Student: The target is a nucleotide modification associated domain-containing protein from Blattabacterium cuenoti, and the sequence may cover just one domain.

Target: MNNISIHVVINNCKKLFKTKLKNYDMSWKYIDNYSIIDLIIAKTIRIINIQKKGFQIVKEETIENTYMDVINYIIIIMIKLNINDNDKISYHDIIYIYTQKLEKICNIIEHKSQFEYVSLNQMLKNLLYLKNNKNKILSHELEEMAFKILYITILLYLIFKSMNINEEKNYYCKLENEL

Starting 76-residue minibinder: NKEELKKYIKILFKLIKIIIKTIKKVIKLIKEIKESSGDNEEKIEEIQILIYEIKEDIEQLKLLIKEIRKLIKEMN

In silico complex, binder last:
Amino acid sequence: MNNISIHVVINNCKKLFKTKLKNYDMSWKYIDNYSIIDLIIAKTIRIINIQKKGFQIVKEETIENTYMDVINYIIIIMIKLNINDNDKISYHDIIYIYTQKLEKICNIIEHKSQFEYVSLNQMLKNLLYLKNNKNKILSHELEEMAFKILYITILLYLIFKSMNINEEKNYYCKLENEL
Amino acid sequence: NKEELKKYIKILFKLIKIIIKTIKKVIKLIKEIKESSGDNEEKIEEIQILIYEIKEDIEQLKLLIKEIRKLIKEMN
């Protein structure tokens, strides 16, 4: 079950990444990494709000799509830390780096017999630490933290998929019933 | 159709109420920090999270208004 689920997650994220790279090119190259972190925080809170408040009616931004966006944005930060701004880096090179980063996490998860407890609040605290300490965090420390956050995010996404939640229908019904 | 519009308007008002409630909680936490001489690190972190929540709720409000406008146009 876990091996099949993580490969599904990887394939979904990779497909979305390739589609957005094709449609929007490398527009993220010119965006500050901490601006990307702000976006990740906002998306993380969107997932938390769905679980706590039931307030999201956005048909195109399902919980699954939000997890995939977060995973891809974290990897984009890691890519940006490993390339030069002077770059002659190709589409193929970006996909290769992306794939290597994602497969490294996949390999770690596949070889674990037990998983530590992970939560959206834990993920959010790590993201807030990065935001609040940006002047003190070195590039290699940012990459190490990004890798840790990526690991947590993938585990949370796997847990979400294993629960078989229909998030669009649940959103709409939940808002009507609770408010 | 008309029933979907009524549903979205109802949700709109509920979302506005929640935004106001969250803002009031931020104001209350700010007052507690001003009145305390102790360690307020946990309260400051909570304010940060609530501000992100307010921003997200406002974005959802904007999208909902856009959908309401779209439904009104389709009814004409």

What is the site like?

Tutor: It spans target helices and a loop, mixing hydrophobic patches with charged side chains such as R46 and K53. The binder meets it mainly with helix 2, while helix 1 lies by the loop's F55 and I57. All structures and binding outcomes here are computed predictions, not measurements.

Student: Is E59Y, in binder helix 2, favourable or unfavourable?

Tutor: Favourable, the prediction says. The glutamate has no lasting target contact, whereas tyrosine rests against the target's E61 and hydrogen bonds to it. A neutral hydrogen-bond donor plausibly suits that acid better, though the binder also shifts position. This becomes the working design.

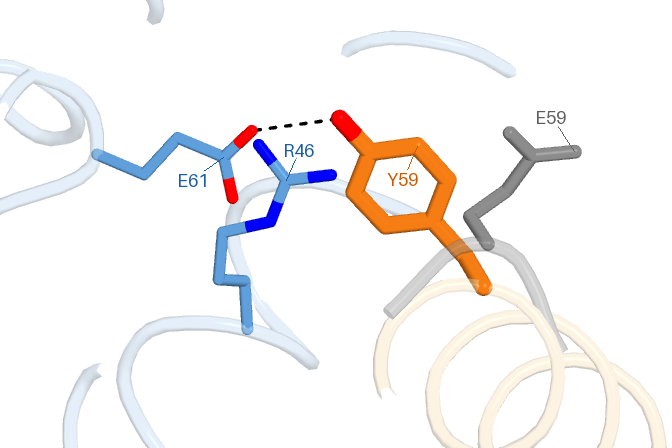
E59Y near target R46 and E61, with the old side chain gray, the new one orange and target residues blue. Each close-up shows one of several predicted models, with close polar atoms joined by dashes; the description keeps to bonds found in a majority of the models.

Student: Do E56D in helix 2 and N76Q at the binder's tail damage the interface?

Tutor: No, they likely benefit binding, and both stay. The shorter D56 keeps the packing and salt bridge with target R46 and adds a hydrogen bond to target N49. Binder E53 also gains a salt bridge to target K52. Residue 76 makes no steady contact either way, so D56 is the likelier cause, but the edits aren't separated.

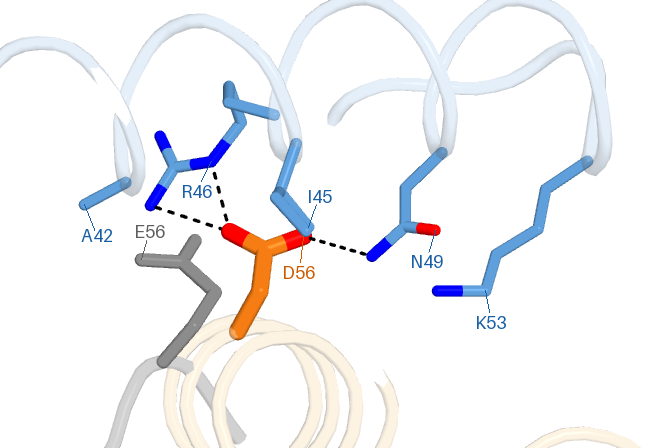
E56D beside target R46, N49 and K53.

Student: Would a variant with E53G in helix 2 bind better or worse than the working design?

Tutor: Worse; predicted binding drops, so E53 stays. The salt bridge to target K52 disappears, and glycine only grazes target I45 and N49. The binder shifts, and its D56 loses the bond to N49. Glycine offers no polar side chain and may loosen the helix.

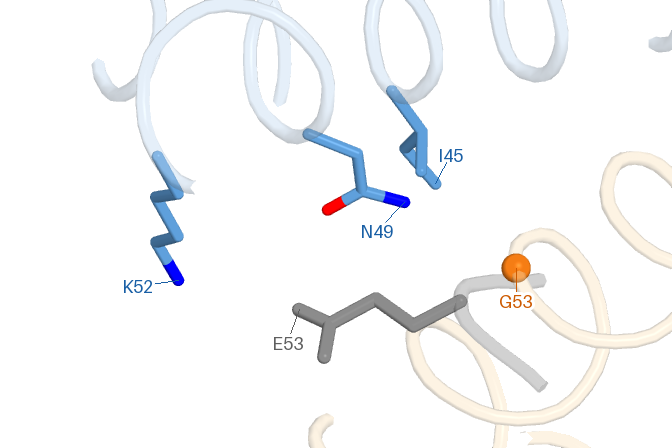
E53G with target I45, N49 and K52.

Student: How does Q60E, further along that helix, affect binding?

Tutor: It's predicted to be favourable. Glutamine only brushes the target. Glutamate forms a salt bridge with target R46, lies against the loop's Q56 and I57, and hydrogen bonds to the backbone of I57 and V58. A carboxylate suits both an arginine and backbone NH groups. E60 joins the working design.

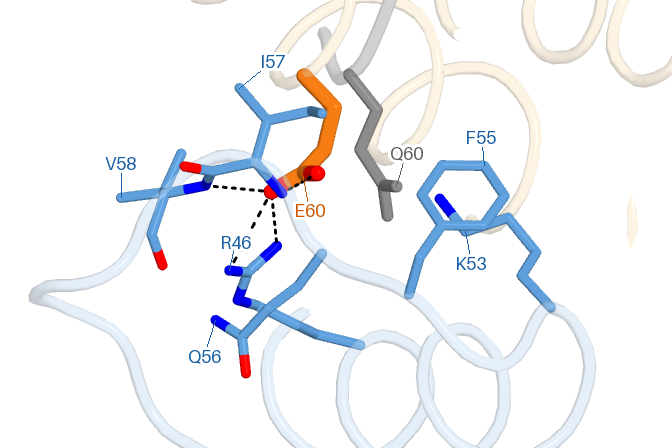
Q60E among target R46, Q56, I57 and V58.

Student: Does D56Q harm the interface?

Tutor: Yes, predicted binding suffers badly. Aspartate engages target R46 and N49, but with glutamine there is no reliable bound structure to inspect. Since both acids pair with R46, losing the charge is a plausible cause. We keep D56.

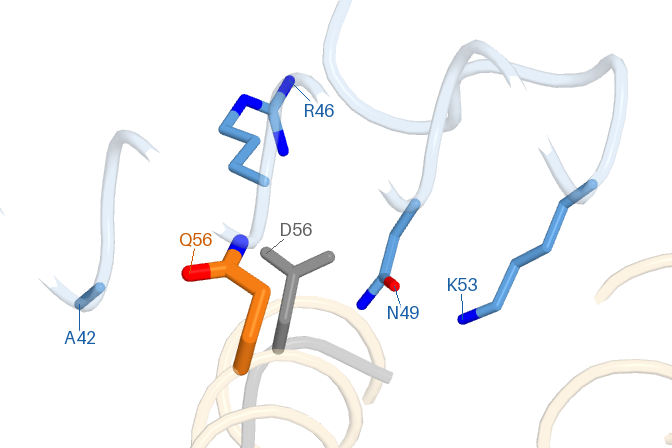
D56Q near target R46, N49 and K53.

Student: Should I expect better or worse binding with I11V and L15F in helix 1?

Tutor: Worse, by prediction, so neither is kept. Binder residue 11 trades target F55 for L179. Residue 15, previously just skimming target K53, now lies against K53, F55 and I57. Meanwhile binder K14 and I18 lose their packing. The ring may crowd its neighbours, but either edit could be responsible.

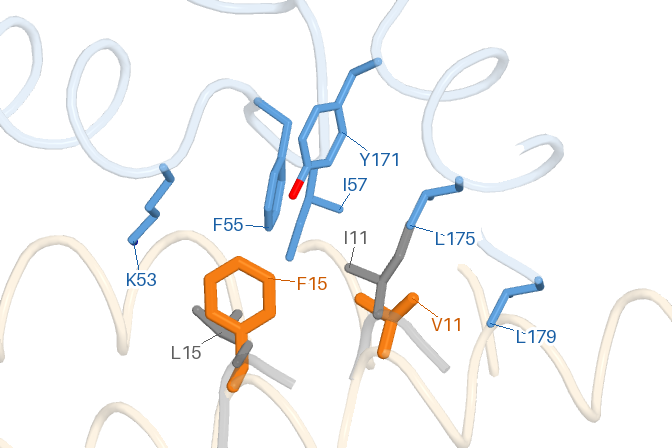
I11V and L15F with target K53, F55, I57 and L179.

Student: Is E60L favourable or unfavourable?

Tutor: Strongly unfavourable in the model, which finds no convincing way to place the binder. Leucine can reproduce neither glutamate's salt bridge to target R46 nor its hydrogen bonds to the loop backbone, which probably explains the drop. E60 stays.

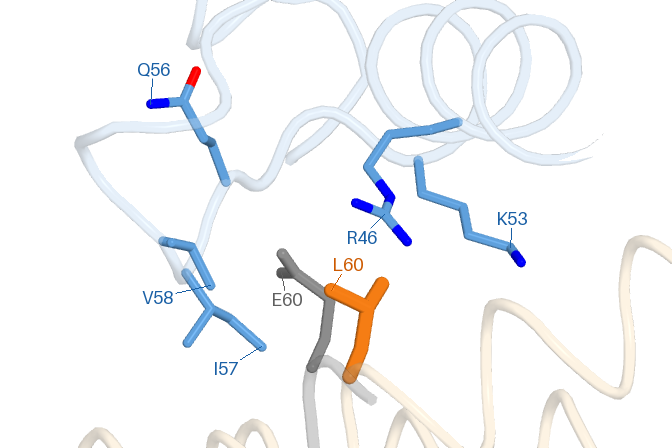
E60L near target R46, Q56, I57 and V58.

Student: Does D57N, in binder helix 2, damage the interface?

Tutor: No, it likely helps, and we carry it forward. Aspartate hydrogen bonds to target N49 and forms a salt bridge with target K53. Asparagine hydrogen bonds to both, and binder E60 gains a salt bridge to K53. Removing a competing acid may free that lysine for E60.

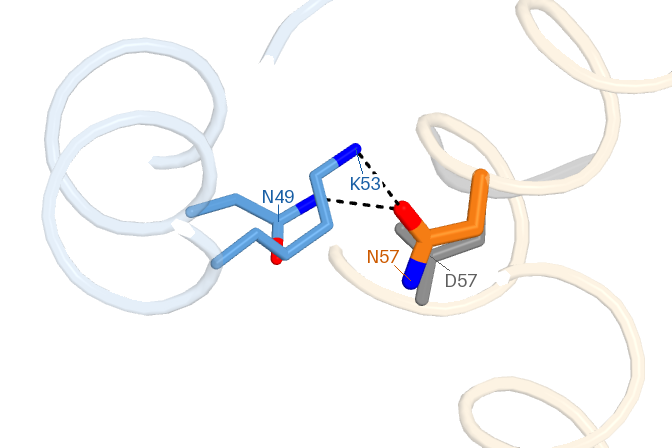
D57N beside target N49 and K53.

Student: If I order L15M with E60R, is binding better or worse?

Tutor: Far worse, as modelled, and both are dropped. Binder residue 15 swaps target F55 for I57. Arginine at 60 hydrogen bonds to the target's F55 backbone, but gives up the salt bridges to R46 and K53 and brings positive charge close to K53. Given E60L, I suspect the charge reversal, though methionine may contribute.

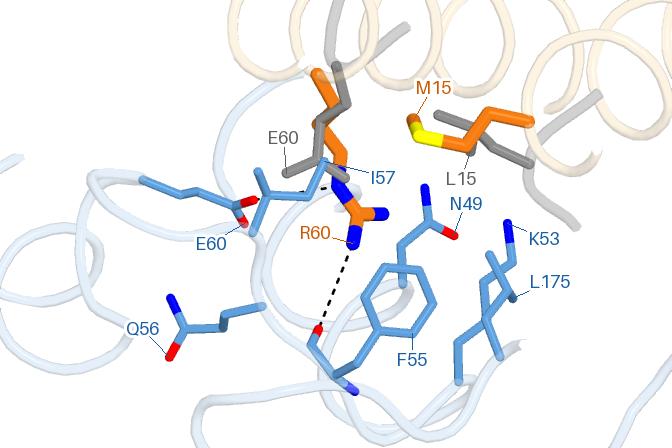
L15M and E60R with target K53, F55, Q56 and I57.

Student: What is the verdict on K7R in helix 1?

Tutor: It looks neutral in the prediction. Neither lysine nor arginine holds a contact with the target here, and the charge is unchanged. We keep K7.

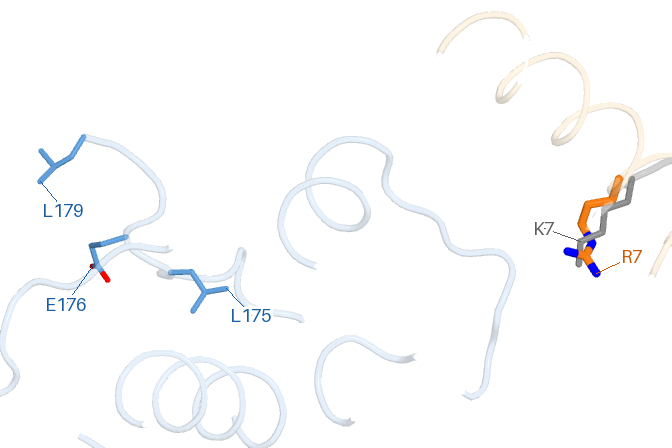
K7R near target L175, E176 and L179.

Student: Do E53S and L63E, both in helix 2, hurt the interface?

Tutor: No, binding is expected to improve, and both enter the working design. Residue 53 gives up the salt bridge to target K52 and hydrogen bonds to target N49 through side chain and backbone, while binder N57 lets go of N49. So that bridge is dispensable, and serine offers a hydroxyl that glycine lacks. E63 rests on target V58 as leucine does. The credit can't be divided between the edits.

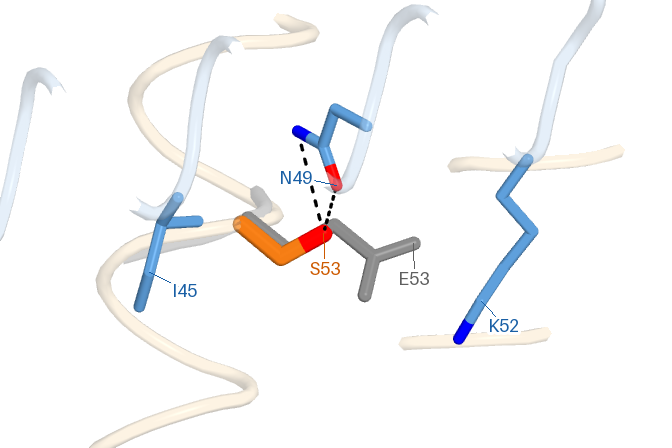
E53S with target I45, N49 and K52.

Student: Would I49F, earlier in helix 2, bind better or worse?

Tutor: Neither; predicted binding is about the same. Phenylalanine keeps isoleucine's contacts with target L124 and L128 and also reaches I45. This hydrophobic patch seems to accept either shape without rewarding bulk. I49 stays.

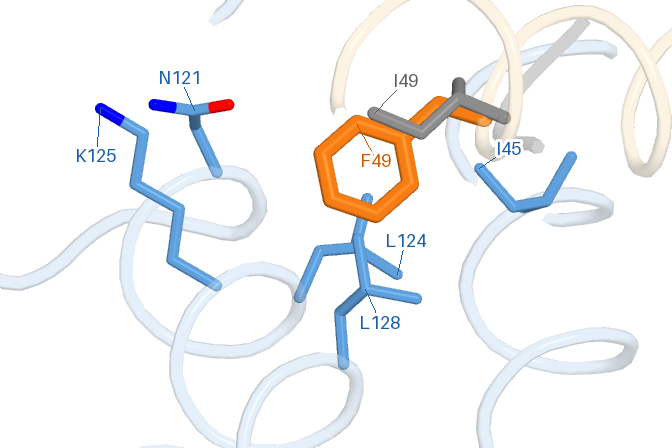
I49F against target I45, L124 and L128.

Student: Is E45N, a helical turn earlier, favourable or unfavourable?

Tutor: Neither, according to the model. Glutamate pairs with target K125 and lies on L128. Asparagine instead hydrogen bonds to target N132, while binder Q48 picks up L128. The exchanges may cancel out, and we keep E45.

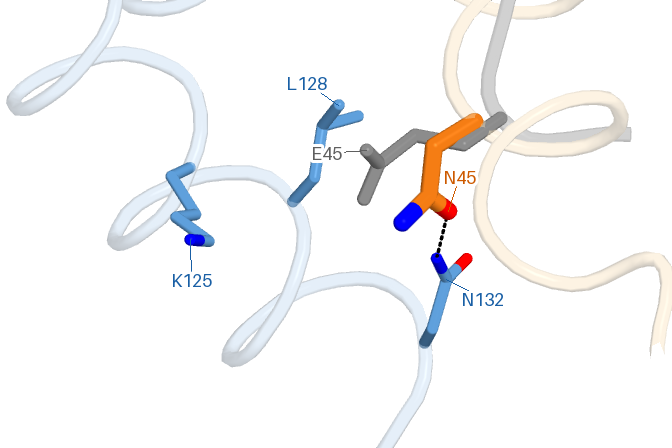
E45N near target K125, L128 and N132.

Student: Do I11Q and I18Y in helix 1 damage the interface?

Tutor: Yes, binding likely suffers, so both are set aside. Residue 11 moves from target F55 to I57, residue 18 still lies against target K53, and binder Y52 loses its packing on target D38. This design alone can't show which edit is costly.

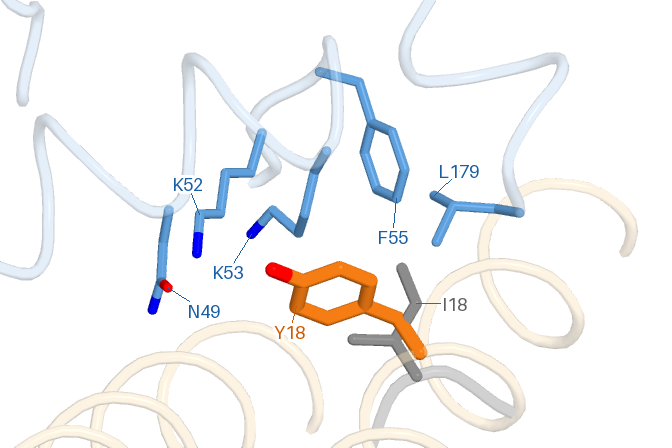
I18Y near target K52, K53 and F55.

Student: Should L15V bind better or worse than the working design?

Tutor: Worse; computed binding falls. Leucine only grazes target K53 and I57, whereas valine settles against target F55 and binder I11 gains target I57. Those contacts don't explain the drop, although valine's weaker preference for helices might. L15 stays.

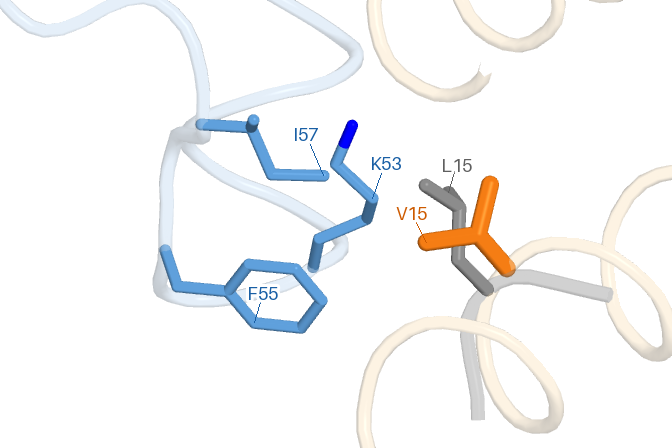
L15V with target K53, F55 and I57.

Student: Is its neighbour's edit, I16V, favourable or unfavourable?

Tutor: It's predicted to be neutral. Neither side chain engages the target steadily. Binder Y52 again loses its packing on target D38, so that contact seems to matter little. We keep I16.

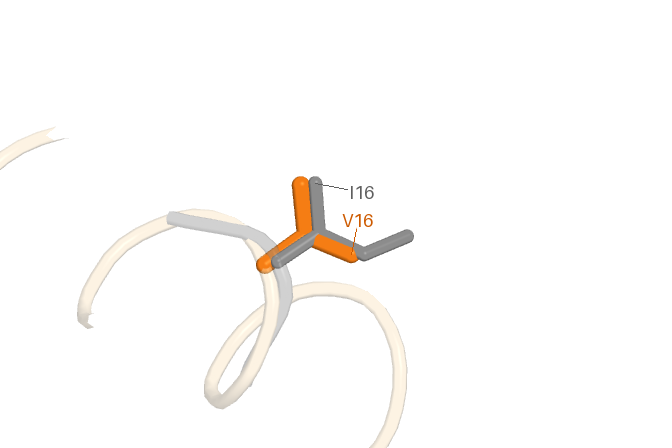
I16V, with no target residue close enough to be drawn.

Student: Does I11Q alone damage the interface?

Tutor: No, binding likely holds about level. Glutamine keeps isoleucine's contact with target F55 and adds I57, while binder K14 and L15 gain contacts around target K53. Its carbon stem apparently packs well enough, but with no clear gain, I11 stays.

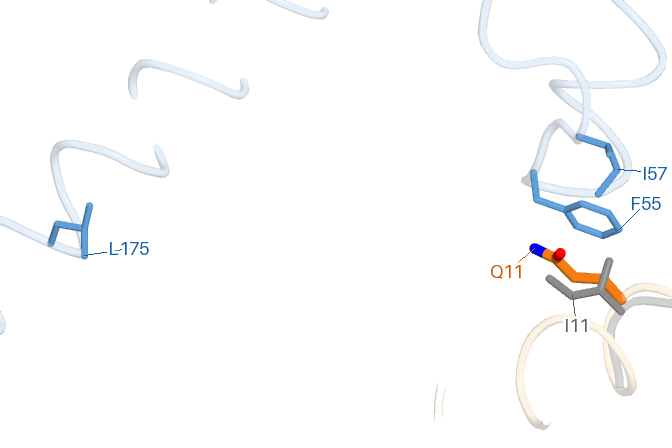
I11Q beside target F55 and I57.

Student: And with I18Y alone, is binding better or worse?

Tutor: Worse in the prediction, so I18 stays. With I11Q neutral, this points to tyrosine as the cost in their pairing. Both side chains lie against target K53, and the lost packing of binder Y52 on D38 also occurs in neutral designs. The ring may fit poorly, but the contacts don't show why.

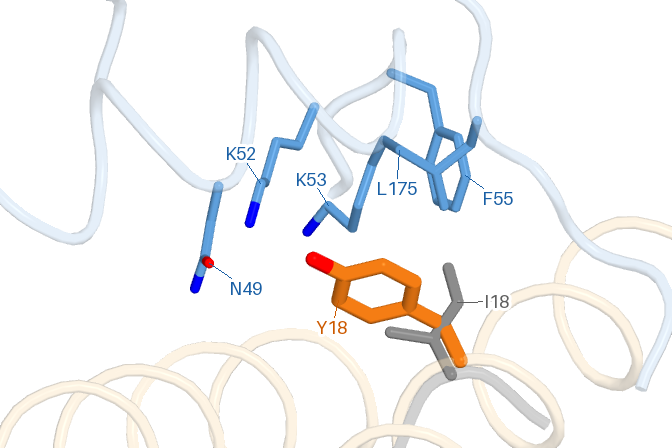
I18Y with target N49, K52, K53 and F55.

Student: Which design is best overall?

Tutor: The one carrying E53S, E56D, D57N, E59Y, Q60E, L63E and N76Q. It is predicted to bind far better than the start, with a confidently modelled interface.

Final sequence: NKEELKKYIKILFKLIKIIIKTIKKVIKLIKEIKESSGDNEEKIEEIQILIYSIKDNIYELKELIKEIRKLIKEMQ

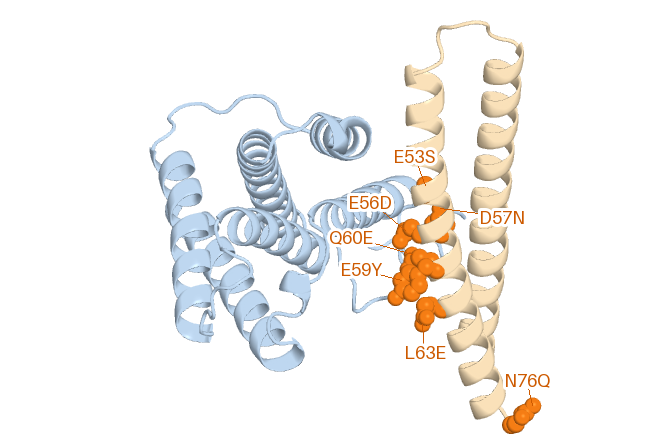
The final complex, with the target pale blue, the binder pale orange and side chains that differ from the start as orange spheres.

Student: So what does this target want from a binder?

Tutor: The predictions favour acids at binder positions 56 and 60 above all. D56 engages target R46 and N49, while E60 links R46, K53 and the loop backbone. Around them, the preferred design has neutral hydrogen-bonding residues: serine at 53 for target N49, asparagine at 57 for K53, and tyrosine at 59 for E61.

Binder Y52 lies on target I41, A42 and I45 and hydrogen bonds to D38 and K131, and binder Q48 bonds to N132, though neither is varied here. Position 49 takes either tested hydrophobic residue against target L124 and L128, and positions 7, 11, 16 and 45 tolerate certain swaps.

In helix 1, the predictions favour keeping leucine at 15 and isoleucine at 18. They argue against valine at 15, tyrosine at 18, glycine at 53 and, most strongly, removing the negative charge at 56 or 60.